Scientist: This site on a Bacteroidota acylphosphatase mixes acidic and basic side chains with leucines and a tryptophan. How does a nanobody cover the greasy parts while satisfying the charges beside them?

The target is: MPIAFEITIKGKVQGVFYRASTRDKATELGISGWCMNLDNGDVLIHAEGERVDLNALLLWCKVGPPKAKVDQVLHRETELKNYSGFRIRRA

The starting nanobody is: EVQLLESGGGEVQPGGSLRLSCAASGFTVSDGLMSWYRQAPGKQREWVSVIFRDGDTVYAESVKGRFTISRDNAKNTLYLQMSSLRAEDTAVYYCTSRLKAPDSEFDKIQYWGQGTLVTVKP

Colleague: Every structure and effect on binding here is computed, not measured. Numbering runs sequentially along each chain, without an antibody scheme, and all changes are in the binder.

Scientist: Phe106 in CDR3 rests against target Gly85. What does p.Phe106Asn do?

Colleague: It is expected to hurt, and no reliable pose emerges. A small amide probably cannot cover the glycine backbone as a flat ring does.

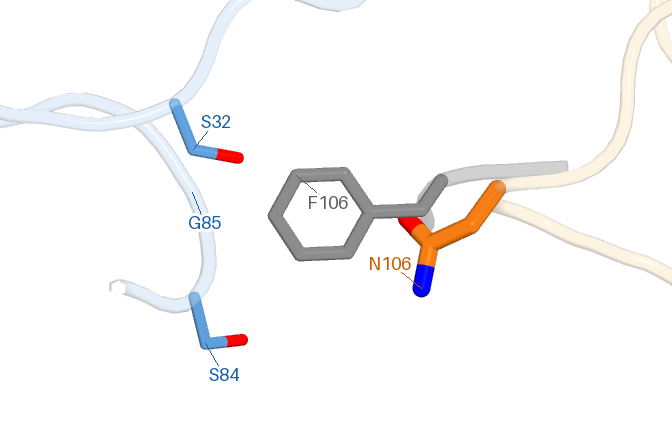
The change p.Phe106Asn near target Ser84 and Gly85, with the old side chain gray, the new orange and the target blue. Dashes in these pictures mark polar contacts in a single prediction; the text follows the consensus of the predictions, so the two can differ.

Scientist: Also in CDR3, Arg98 hydrogen-bonds to the target's Leu29 backbone and salt-bridges its Asp53, while Lys108 grazes target Thr27, Glu28 and Gly30. What about p.Arg98Asn with p.Lys108Thr?

Colleague: The variant ranks about level. Asn98 bonds to the target's Glu28 backbone instead, and Thr108 makes little contact. Binder Trp47 loses target Val52, and binder Arg53 loses its salt bridge to Glu28. The changes could be neutral or could cancel.

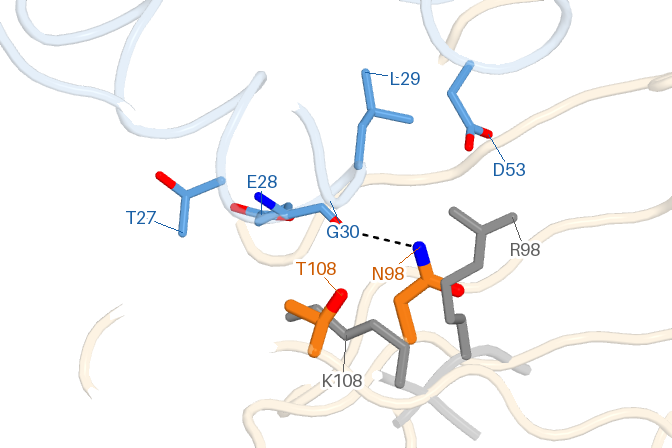
The changes p.Arg98Asn and p.Lys108Thr near target Thr27 to Gly30 and Asp53.

Scientist: Arg53 in CDR2 holds target Glu28 through packing, a backbone hydrogen bond and that salt bridge. And p.Arg53Tyr?

Colleague: The ranking hardly moves, so arginine stays. Tyrosine keeps only the packing, and the pose shifts: binder Phe52 trades target Glu28 for Ala56 and Trp60, while binder Asp54 nears the like-charged Glu28. Gains and losses may balance.

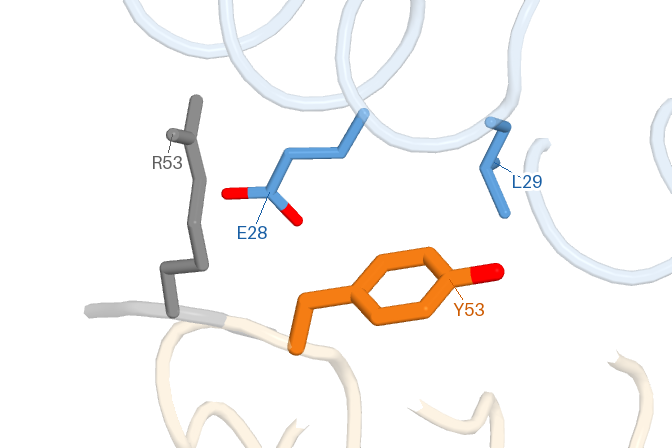
The change p.Arg53Tyr beside target Glu28 and Leu29.

Scientist: What if p.Arg98His replaces the arginine linking target Leu29 and Asp53?

Colleague: The modelled interface deteriorates sharply, with no dependable pose. Histidine, shorter and mostly neutral, probably cannot reproduce the salt bridge.

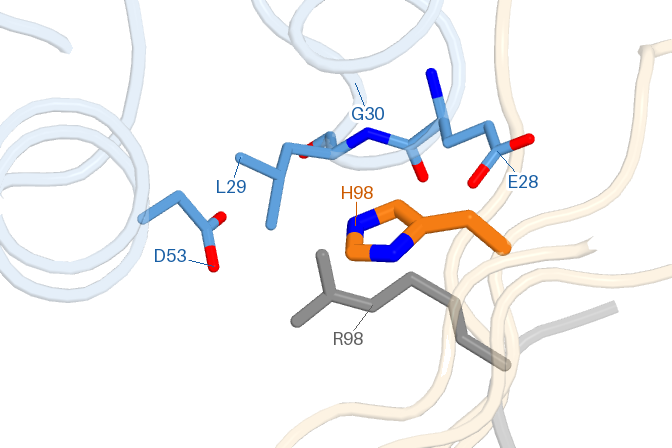
The change p.Arg98His near target Leu29 and Asp53.

Scientist: And p.Lys108Val, where lysine only brushes target Thr27, Glu28 and Gly30?

Colleague: It ranks far better and becomes the parent sequence. Valine brushes the same residues, and binder Arg53 loses its salt bridge, so the contacts don't explain the gain. A compact nonpolar group may simply fit this edge more easily.

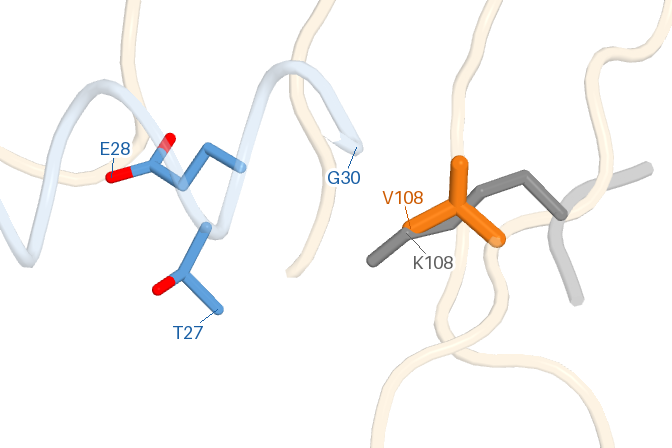
The change p.Lys108Val beside target Thr27, Glu28 and Gly30.

Scientist: Asp56 in CDR2 packs against and salt-bridges target Lys25, and hydrogen-bonds to target Trp60. How does p.Asp56Gln fare with p.Arg98Asn, which replaces the partner of target Leu29 and Asp53?

Colleague: The modelled interface improves, and both changes carry forward. Gln56 still lies against Lys25 and hydrogen-bonds to it, Trp60 and the target's Gly64 backbone. Asn98 bonds to the target's Glu28 backbone. Binder Phe52 gains Trp60, while binder Trp47 loses target Val52. Glutamine's extra reach may help, but neither change can take sole credit.

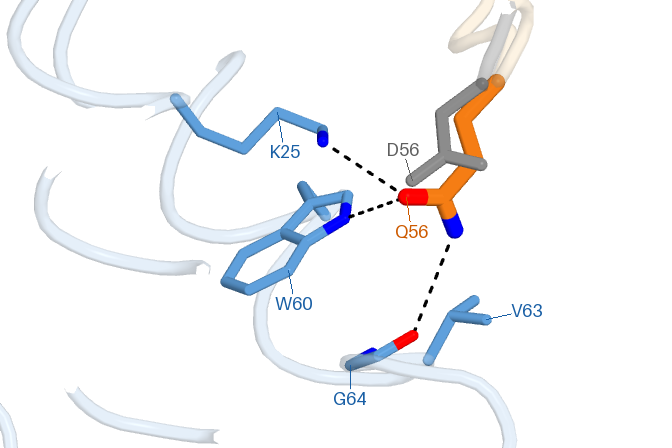
The change p.Asp56Gln among target Lys25, Trp60 and Gly64.

Scientist: Gln56 now bonds to target Lys25, Trp60 and Gly64. What does p.Gln56Thr do?

Colleague: It makes little predicted difference, and glutamine stays. Threonine only leans on Lys25, and binder Phe52 loses Trp60, which suggests that glutamine's hydrogen bonds bring little net benefit.

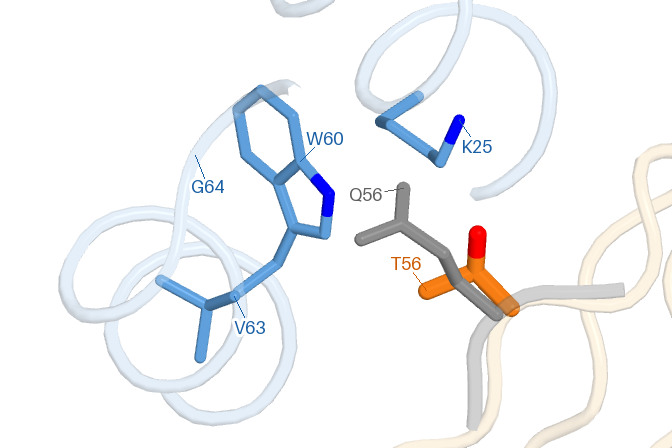
The change p.Gln56Thr among target Lys25, Trp60 and Gly64.

Scientist: Leu33 in CDR1 sits against target Glu28 and Leu29. What about p.Leu33Asn?

Colleague: It ranks far worse, and the binder cannot be placed with confidence. An amide is probably a poor substitute for leucine's nonpolar surface.

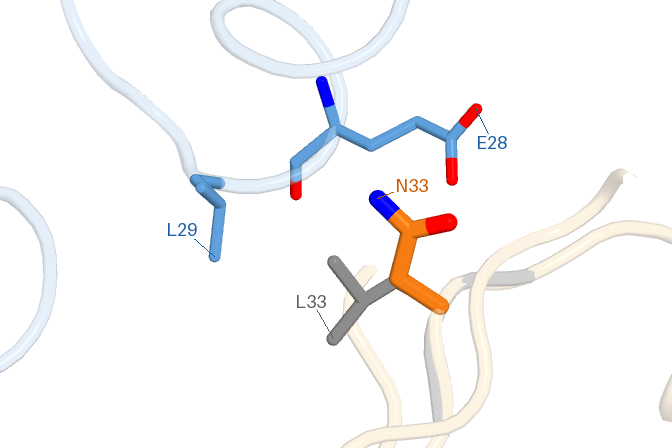
The change p.Leu33Asn, laid onto the parent sequence's pose, by target Glu28 and Leu29.

Scientist: Asn98 bonds to the target's Glu28 backbone. How does p.Asn98His compare?

Colleague: That change is expected to hurt. Histidine touches target Leu29 and hydrogen-bonds to target Asp53, and binder Val108 gains target Gly30, but binder Gln56 loses its bond to target Lys25. Fitting the rigid ring may cost more than its contacts return.

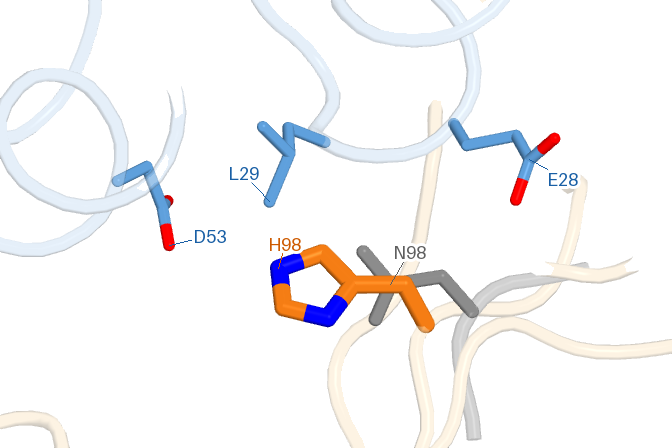
The change p.Asn98His near target Glu28, Leu29 and Asp53.

Scientist: Phe52 in CDR2 nestles among target Lys25, Glu28, Leu29 and Trp60. What happens with p.Phe52His?

Colleague: The modelled interface deteriorates greatly, leaving the pose uncertain. A smaller, polar ring probably matches the hydrocarbon parts of those side chains poorly.

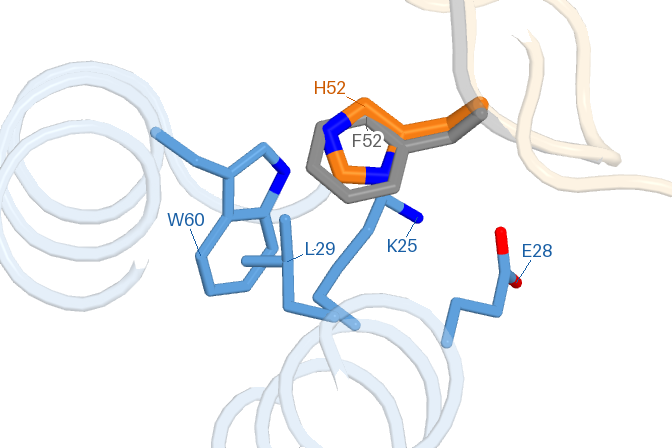
The change p.Phe52His, laid onto the parent sequence's pose, among target Lys25, Glu28, Leu29 and Trp60.

Scientist: And p.Leu33His, at the leucine covering target Glu28 and Leu29?

Colleague: It is expected to hurt badly, and no trustworthy pose results. Both polarity and ring shape may disturb the packing.

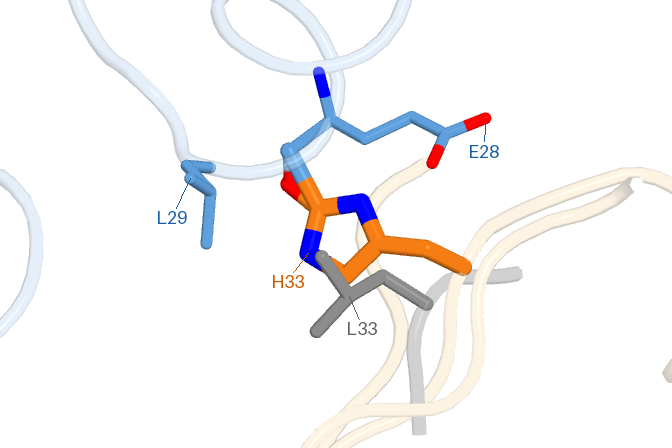
The change p.Leu33His beside target Glu28 and Leu29.

Scientist: Val108 skims target Thr27, Glu28 and Gly30. What about p.Val108His?

Colleague: The variant ranks far worse and has no settled pose. Since lysine also trails valine, this spot may disfavor larger polar groups despite its light contact.

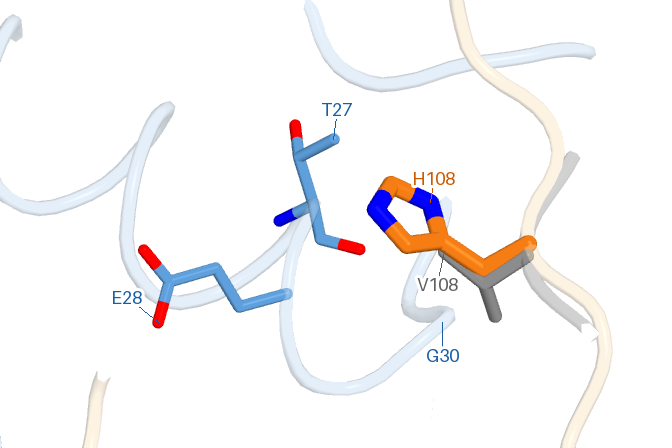
The change p.Val108His beside target Thr27, Glu28 and Gly30.

Scientist: With p.Phe52Tyr, the ring between target Lys25, Glu28, Leu29 and Trp60 gains a hydroxyl. What follows?

Colleague: A large deterioration in the modelled interface, with no clear placement. The hydroxyl may clash or be buried without a partner. Like histidine, tyrosine suggests that being aromatic is not enough here.

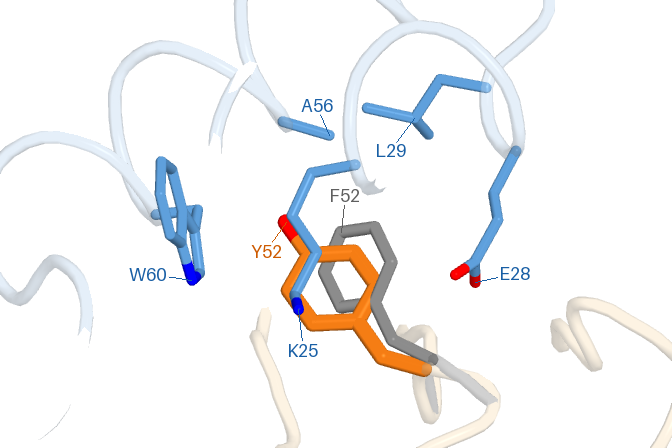
The change p.Phe52Tyr, laid onto the parent sequence's pose, among target Lys25, Glu28, Leu29, Ala56 and Trp60.

Scientist: Asp54 in CDR2 salt-bridges target Lys25. How does p.Asp54Gln rank?

Colleague: Far worse, and its pose is unresolved. The negative charge probably matters, especially as binder position 56 no longer offers one to that lysine.

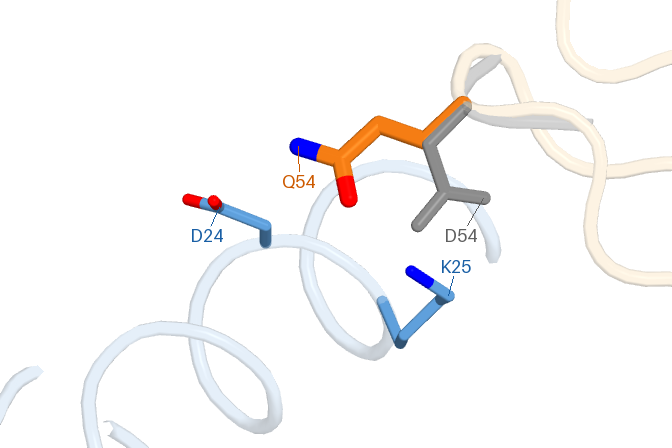
The change p.Asp54Gln, laid onto the parent sequence's pose, near target Asp24 and Lys25.

Scientist: In CDR2, Val58 presses on target Leu59 and Trp60, while binder Tyr59 just grazes that leucine. What about p.Val58Glu with p.Tyr59Gly?

Colleague: Together they are expected to hurt severely, and no convincing pose appears. Glutamate may put charge on a greasy patch and glycine may loosen the backbone, but their effects cannot be separated.

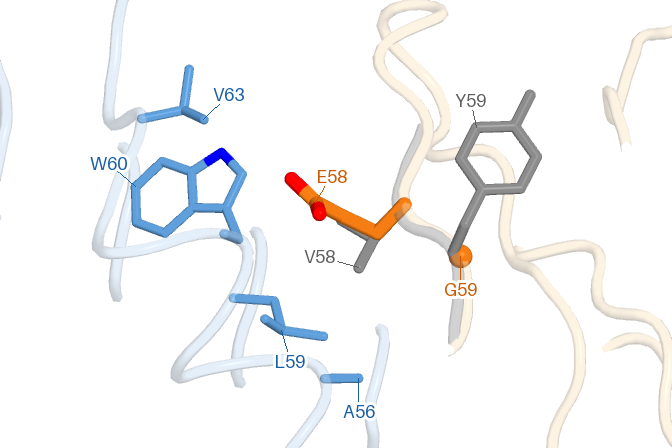
The changes p.Val58Glu and p.Tyr59Gly, laid onto the parent sequence's pose, near target Leu59 and Trp60.

Scientist: Asp103 in CDR3 has no lasting contact with the target. What does p.Asp103Gly do?

Colleague: It is expected to help and joins the parent sequence. Glycine has no steady partner either, so contacts offer no explanation. It may ease a turn in the loop or remove an unfavorable charge.

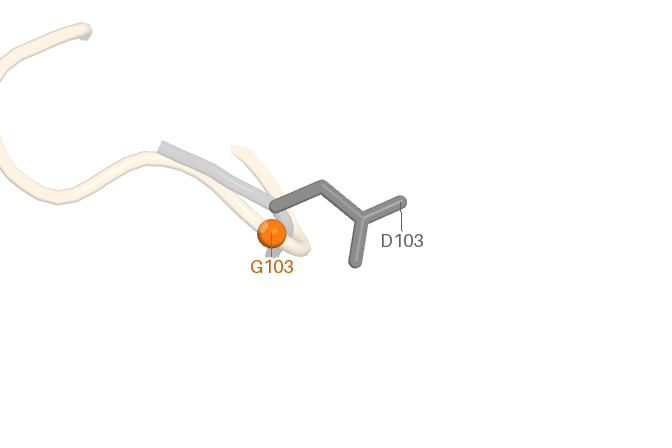
The change p.Asp103Gly, with no target residue close enough to draw.

Scientist: In this background, what does p.Leu33Asn do to the packing against target Glu28 and Leu29?

Colleague: Again it ranks far worse. Asparagine keeps Glu28 but loses Leu29, which points to the leucine-to-leucine contact as the valuable one.

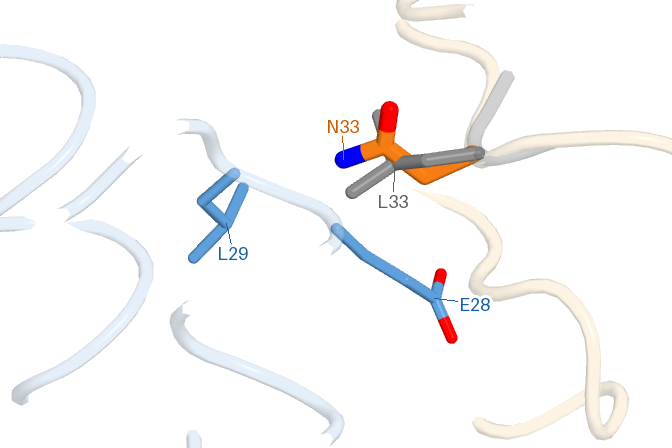
The change p.Leu33Asn beside target Glu28 and Leu29.

Scientist: And p.Asn98Lys, replacing the amide bonded to the target's Glu28 backbone?

Colleague: The modelled interface improves, and lysine is kept. It lies along target Leu29, bonds to its backbone and salt-bridges target Asp53. Binder framework Tyr37 swaps a hydrogen bond to Asp53 for packing with target Val52, and binder Val108 settles onto target Gly30. A flexible chain with a charged tip probably serves both the leucine and the acid.

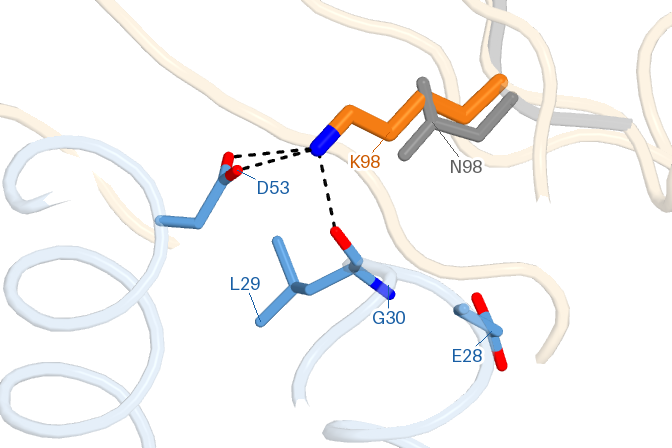
The change p.Asn98Lys near target Glu28, Leu29 and Asp53.

Scientist: Which design comes out best overall?

Colleague: The one carrying p.Asp56Gln, p.Arg98Lys, p.Asp103Gly and p.Lys108Val. It ranks far better than the start, with a confidently predicted interface.

Its sequence is: EVQLLESGGGEVQPGGSLRLSCAASGFTVSDGLMSWYRQAPGKQREWVSVIFRDGQTVYAESVKGRFTISRDNAKNTLYLQMSSLRAEDTAVYYCTSKLKAPGSEFDVIQYWGQGTLVTVKP

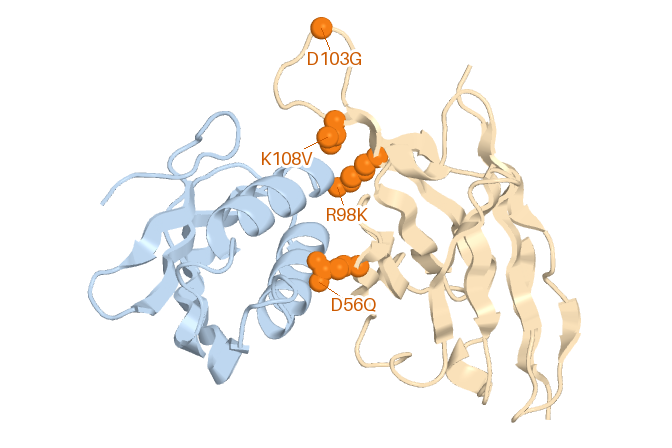
The whole final complex, target pale blue and binder pale orange, with side chains that differ from the start as orange spheres.

Scientist: So what does this target want from a binder?

Colleague: The predictions favor a nonpolar core, with binder Leu33 and Phe52 over target Leu29 and its neighbors, probably extended by Val58 on target Leu59 and Trp60. Around it they favor matched charges: binder Asp54 for target Lys25, and binder Lys98 for target Asp53. In CDR3 they prefer Phe106 against target Ser84 and Gly85, a compact valine at 108 and glycine at 103. Binder positions 53 and 56 look more tolerant. They argue against polar replacements at binder positions 33, 52 and 106, histidine at 98 or 108, and losing the acid at 54.